Client: The target is a PaREP1 domain containing protein from Pyrobaculum: MDIVGILRRGDPREIREALAEVHRQKSFSLADSEYFREELKNAARYHAYHIALMSVILPEVEVDEDSVTGLDYRLAKAFKEAAQRCQGLSIAVEDEFFKMVVEELDALLRSLCAQPSVNSV

The starting nanobody, numbered sequentially, is: EVQLVESGGGLVQPGGSLRLSCAASGVTLGPTFMGWFRQAPGKGREFVATHFSFGGDGRTNYADSVKGRFTISRDNAGNSVYLQMNSLRAEDTAVYYCLFFEGDLKDPSSSEYYWGQGTQVTVSS

Consultant: Every structure here, and every verdict on whether binding rises, falls or holds, is computed rather than measured.

Client: What happens with Gly58Asp and Arg59Met in the nanobody's CDR2?

Consultant: This candidate is predicted to bind worse, so the starting design stays the running best. Arg59 lies against the target's Arg8 and Tyr46 and hydrogen-bonds to the Arg8 backbone. Methionine keeps only the Tyr46 contact, and Asp58 hardly reaches Arg8. Losing the hydrogen bond may outweigh removing a positive charge near Arg8.

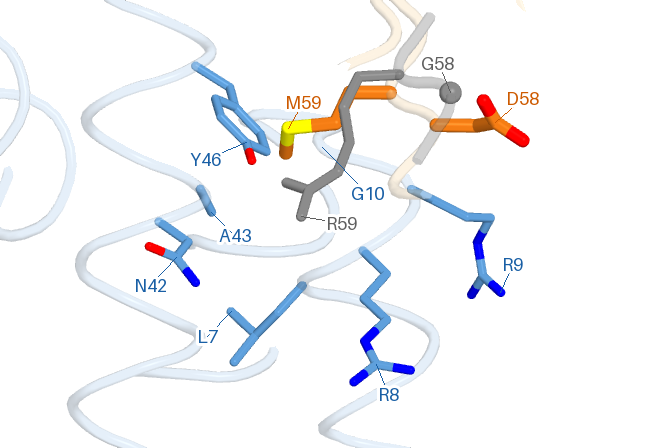
Arg59Met and Gly58Asp near the target's Arg8 and Tyr46, with old side chains gray, new ones orange and target residues blue. The close-ups each come from a single predicted structure, whose polar contacts are dashed; the discussion ignores those that don't recur across predictions.

Client: And Phe54Ile with Arg59Glu?

Consultant: Predicted affinity is far lower, and neither edit is kept. Both original residues rest on the target's Tyr46, but the candidate has no reliable modelled pose, so its contacts are unknown. Glutamate might seem to suit the target's Arg8, yet it cannot donate a hydrogen bond to a backbone carbonyl as arginine can.

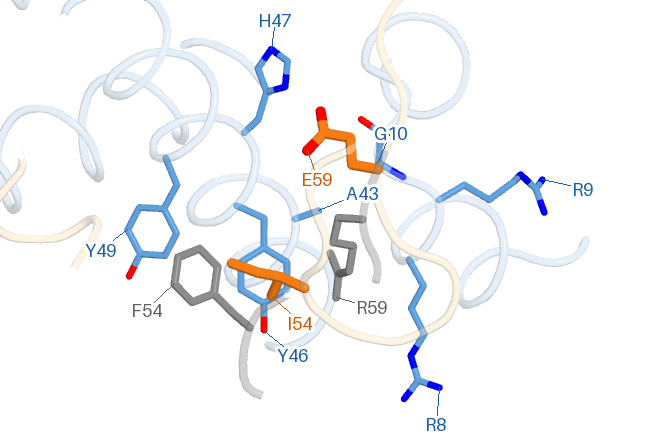
Arg59Glu and Phe54Ile with the target's Arg8, Tyr46 and Tyr49.

Client: What about Phe52Leu in CDR2 with Pro108Ile in CDR3?

Consultant: The pair is predicted to bind better and becomes the running best. Phe52 touches the target's Tyr49, whereas leucine reaches both Tyr46 and Tyr49. Ile108 keeps proline's contact with the target's Leu112 and adds Ala52 and Val56. Both edits cover more nonpolar surface, so either could account for the gain.

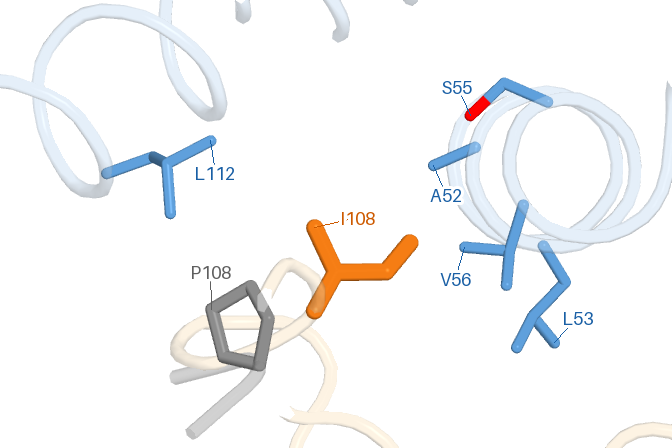
Pro108Ile beside the target's Ala52, Val56 and Leu112.

Client: Suppose we add Arg59Lys and, in CDR3, Leu105Asn.

Consultant: Predicted affinity is about the same, so the running best stands. Lysine preserves the hydrogen bond to the target's Arg8 backbone, adds one to the Leu7 backbone and nestles against Tyr46 and its surroundings. Asn105 gives up leucine's packing on the target's Tyr49 and Leu53, only grazing Tyr49. A gain and a loss may cancel.

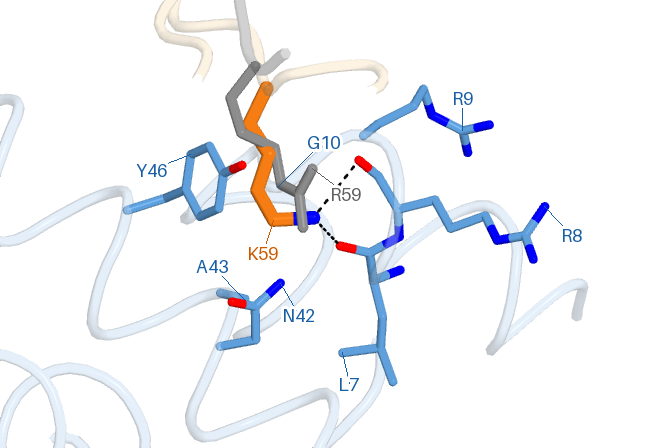
Arg59Lys among the target's Leu7, Arg8, Asn42 and Tyr46.

Client: How does Arg59Leu fare with Lys106Phe in CDR3?

Consultant: It is predicted to bind worse and is set aside. Lys106 only skims the target's Leu112, while phenylalanine settles against Tyr49. Leu59, however, keeps the target's Tyr46 and loses Arg8. As with methionine, a nonpolar side chain cannot make the backbone hydrogen bond, which is the likely cost.

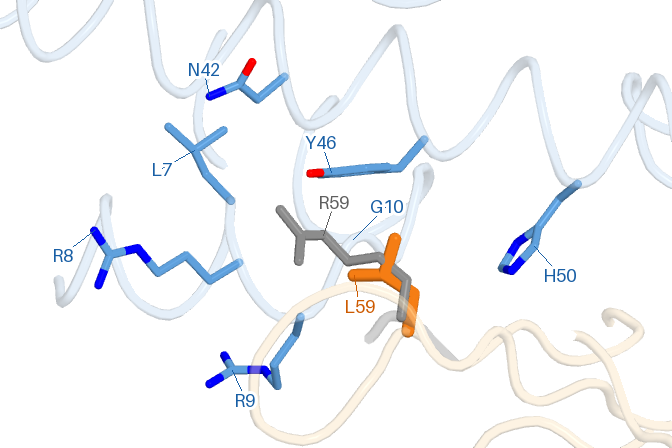
Arg59Leu near the target's Arg8 and Tyr46.

Client: What do Phe33Tyr in CDR1 and Phe54Leu in CDR2 do?

Consultant: Predicted affinity is higher, and both join the running best. Tyr33 retains the contact with the target's Leu53, and now packs against and hydrogen-bonds to His50, a natural partner for its hydroxyl. Leu54 matches phenylalanine, touching the target's Tyr46 and Tyr49 and keeping a backbone hydrogen bond to Tyr46. The contacts point to Tyr33, though it is not tested alone.

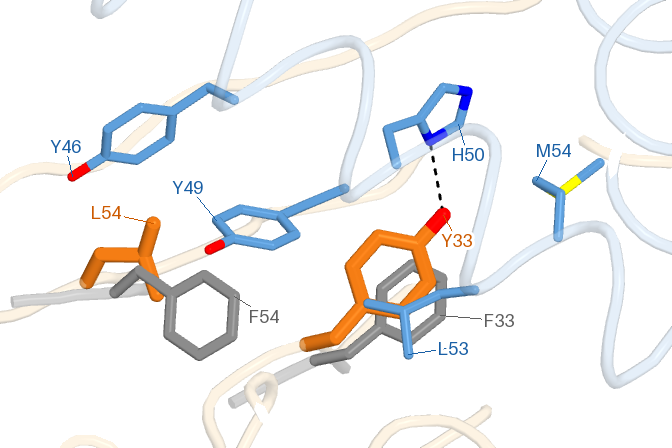
Phe33Tyr and Phe54Leu with the target's Tyr46, Tyr49, His50 and Leu53.

Client: What about Ser109Thr and Tyr113Arg, both in CDR3?

Consultant: Binding is predicted to be essentially unchanged, and neither is adopted. Tyr113 covers the target's Val56 and Ile57 and hydrogen-bonds to Glu60. Arginine moves toward Leu58 and Pro59 and forms a salt bridge with Glu60, apparently an even trade for the lost packing. Thr109 merely brushes the target's Gln115 and Ser117, where serine has no steady contact.

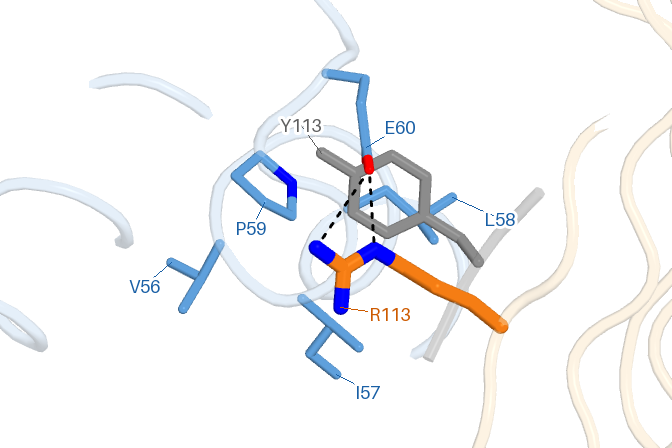
Tyr113Arg by the target's Val56, Ile57, Pro59 and Glu60.

Client: And Arg59Leu paired with Ser109Phe?

Consultant: The candidate is predicted to bind worse than the running best, which stays. Phe109 finds a nonpolar patch made of the target's Val56, Phe79, Ala83 and Leu112. Leu59 touches the target's Gly10 and Tyr46 but again lacks the bond to Arg8. Added packing elsewhere does not seem to make up for it.

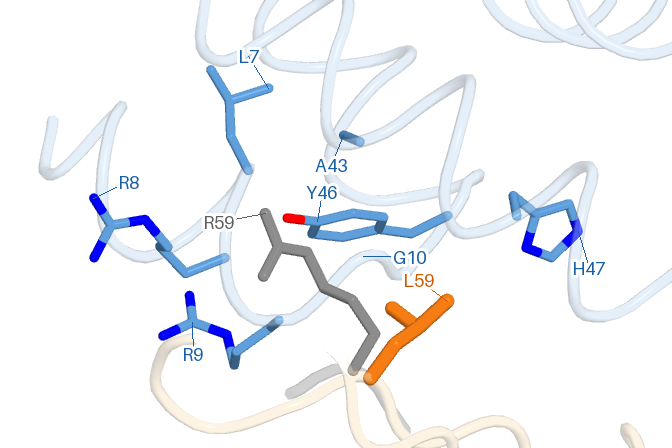
Arg59Leu beside the target's Arg8, Gly10 and Tyr46.

Client: How about Leu52Ile with Lys106His?

Consultant: Predicted affinity drops, so both are left out. Ile52 touches the target's Tyr46 and Tyr49 just as leucine does, and His106, like lysine, makes only glancing contact around the target's Leu112. The contacts do not explain this result.

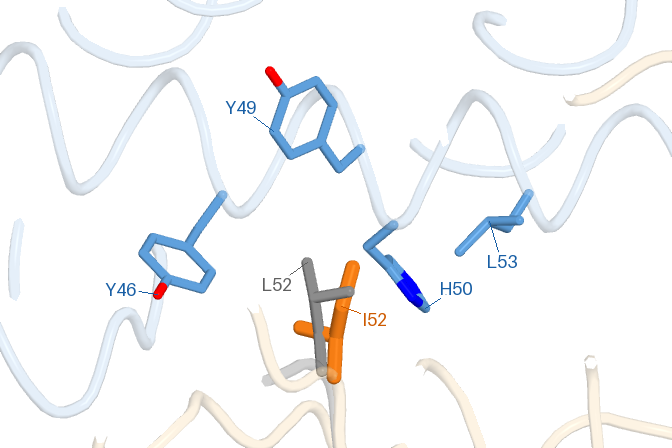
Leu52Ile next to the target's Tyr46 and Tyr49.

Client: What if Tyr33Lys and Arg59Lys come with Phe101Tyr in CDR3?

Consultant: That combination is predicted to bind far worse and is discarded. The pose shifts, and Lys33 loses tyrosine's hold on the target's His50 and Leu53. Tyr101 keeps the target's Leu53 but loses Val56 and Ile57. Lys59 still bonds to the Arg8 backbone and was tolerated earlier, so the other edits are the likelier causes.

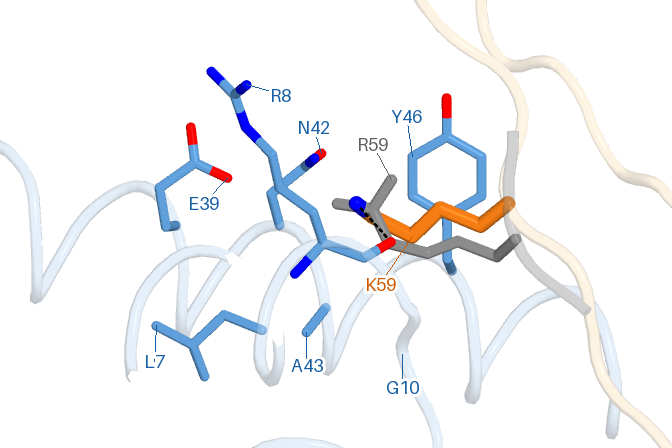
Arg59Lys with the target's Arg8, Asn42 and Tyr46.

Client: And Tyr33Leu, Leu54Ile and Phe101Tyr together?

Consultant: Here predicted affinity is lower, leaving the running best in place. Leu33 reaches the target's Leu53 but not His50. Ile54 still touches the target's Tyr46 and Tyr49, without the backbone hydrogen bond, and Tyr101 again keeps only Leu53. Each edit gives something up, so none can be singled out.

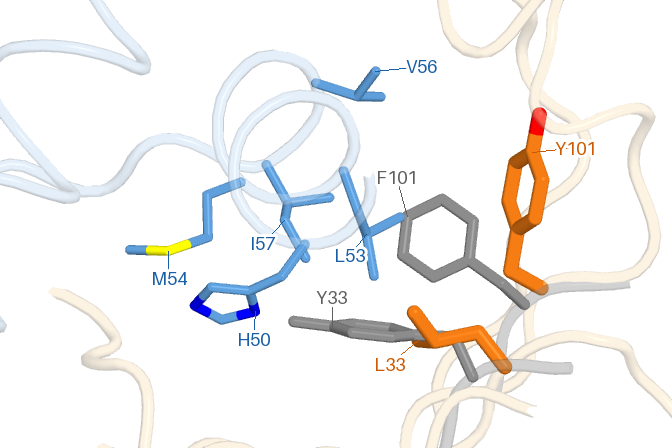
Phe101Tyr and Tyr33Leu near the target's His50, Leu53, Val56 and Ile57.

Client: What comes of Gly58Leu with Asp107Ser in CDR3?

Consultant: They are predicted to bind worse and are not kept. Leu58 scarcely meets the target's Arg8, and position 107 has no steady contact before or after. Elsewhere, the nanobody's Tyr113 loses the target's Glu60. Both replacements of Gly58 appear in poorer candidates, so CDR2 may need glycine's backbone freedom, though neither is isolated.

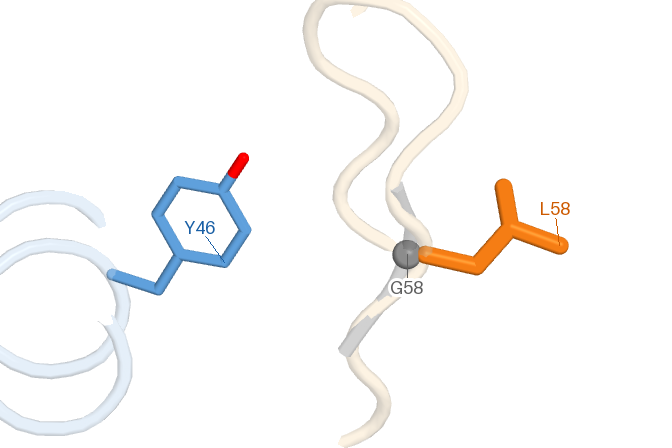
Gly58Leu with the target's Tyr46.

Client: What about Leu52Phe and Leu54Ala?

Consultant: Predicted affinity falls, and both leucines stay. Phe52 touches the target's Tyr46 but loses Tyr49, while Ala54 has no steady contact with either. Alanine is probably too short to reach these rings, leaving the patch poorly covered.

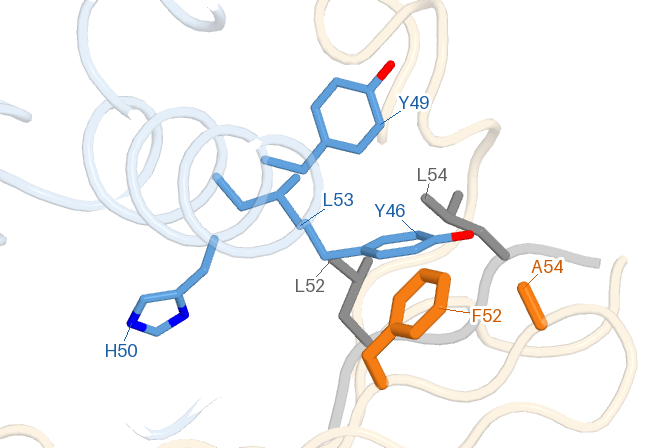
Leu52Phe and Leu54Ala facing the target's Tyr46 and Tyr49.

Client: How do Phe101Lys, Gly103Ile and Asp107Asn fare in CDR3?

Consultant: This candidate is predicted to bind better and becomes the running best. Ile103 packs against the target's Leu53, where glycine makes no steady contact. Lys101 keeps Leu53, presumably through its nonpolar stem, but gives up Val56 and Ile57, and Asn107 just grazes the target's Leu112. The framework also gains backbone hydrogen bonds to the target's Arg13 and Tyr73 while losing one to Glu62. Ile103 is a plausible contributor, but the credit cannot be divided.

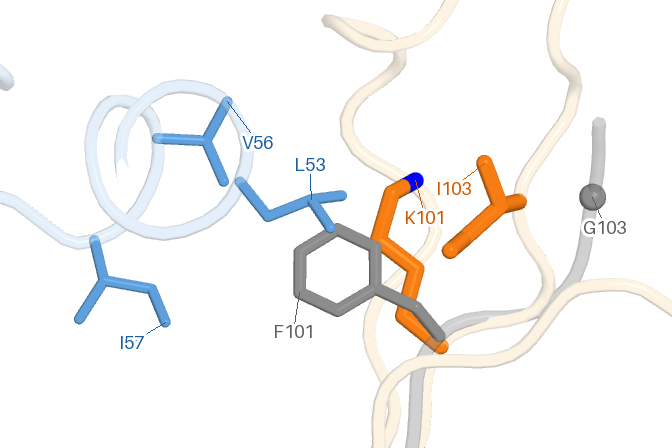
Phe101Lys and Gly103Ile by the target's Leu53, Val56 and Ile57.

Client: And Lys106Ala, Ser109Ile and Tyr113Val in the same loop?

Consultant: Predicted affinity holds about level, so the running best is retained. Ala106 keeps the hydrogen bond to the target's Gln115, which uses the nanobody's backbone and needs no particular side chain. Ile109 rests on the target's Val56 more fully than serine, while Val113 largely gives up tyrosine's contact there, perhaps an even exchange.

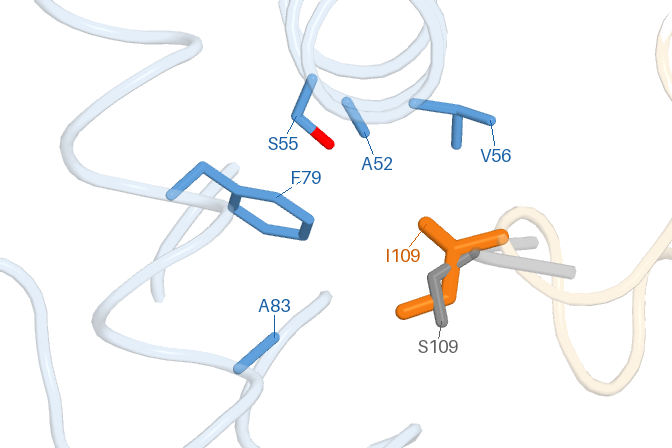
Ser109Ile near the target's Ala52, Val56 and Phe79.

Client: Which design is best overall?

Consultant: The one carrying Phe33Tyr, Phe52Leu, Phe54Leu, Phe101Lys, Gly103Ile, Asp107Asn and Pro108Ile. It is predicted to bind far better than the start, with a confidently modelled interface.

Its sequence is: EVQLVESGGGLVQPGGSLRLSCAASGVTLGPTYMGWFRQAPGKGREFVATHLSLGGDGRTNYADSVKGRFTISRDNAGNSVYLQMNSLRAEDTAVYYCLFKEIDLKNISSSEYYWGQGTQVTVSS

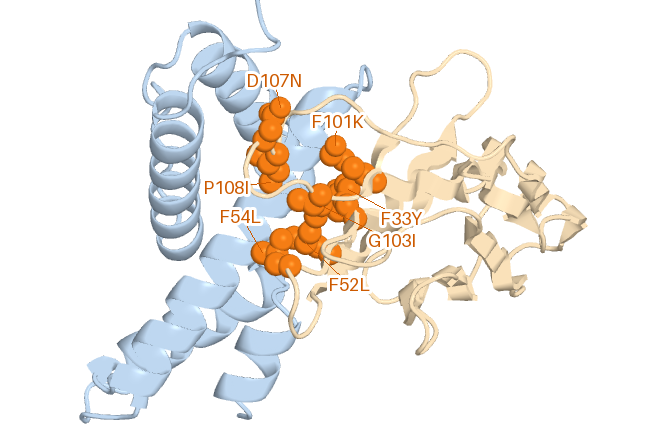
The final complex, with the target pale blue, the nanobody pale orange and side chains that differ from the start as orange spheres.

Client: What does this target want from a binder?

Consultant: The predictions favor covering the helical face formed by its Tyr46, Tyr49, His50, Leu53, Val56 and Ile57. On the nanobody, that means leucines at 52 and 54 against the tyrosines, Tyr33 hydrogen-bonding to His50, and isoleucines at 103 and 108 on Leu53, with Ile108 also reaching the target's Leu112. Position 59 appears to need a long hydrogen-bond donor, arginine or possibly lysine, for the target's Arg8 backbone.

The framework contributes too, although no edit tests it. Phe37, Phe47 and Trp115 supply nonpolar packing, Asp64 pairs with the target's Arg13, and Lys67 with its Asp11 and Glu14. Nanobody positions 106, 109 and 113 look more forgiving.

The predictions argue against nonpolar or acidic residues at 59, replacing Gly58, losing the His50 bond from 33, alanine or isoleucine at 54, isoleucine or phenylalanine at 52, and tyrosine at 101. Because the edits always come in groups, each of these preferences remains an inference.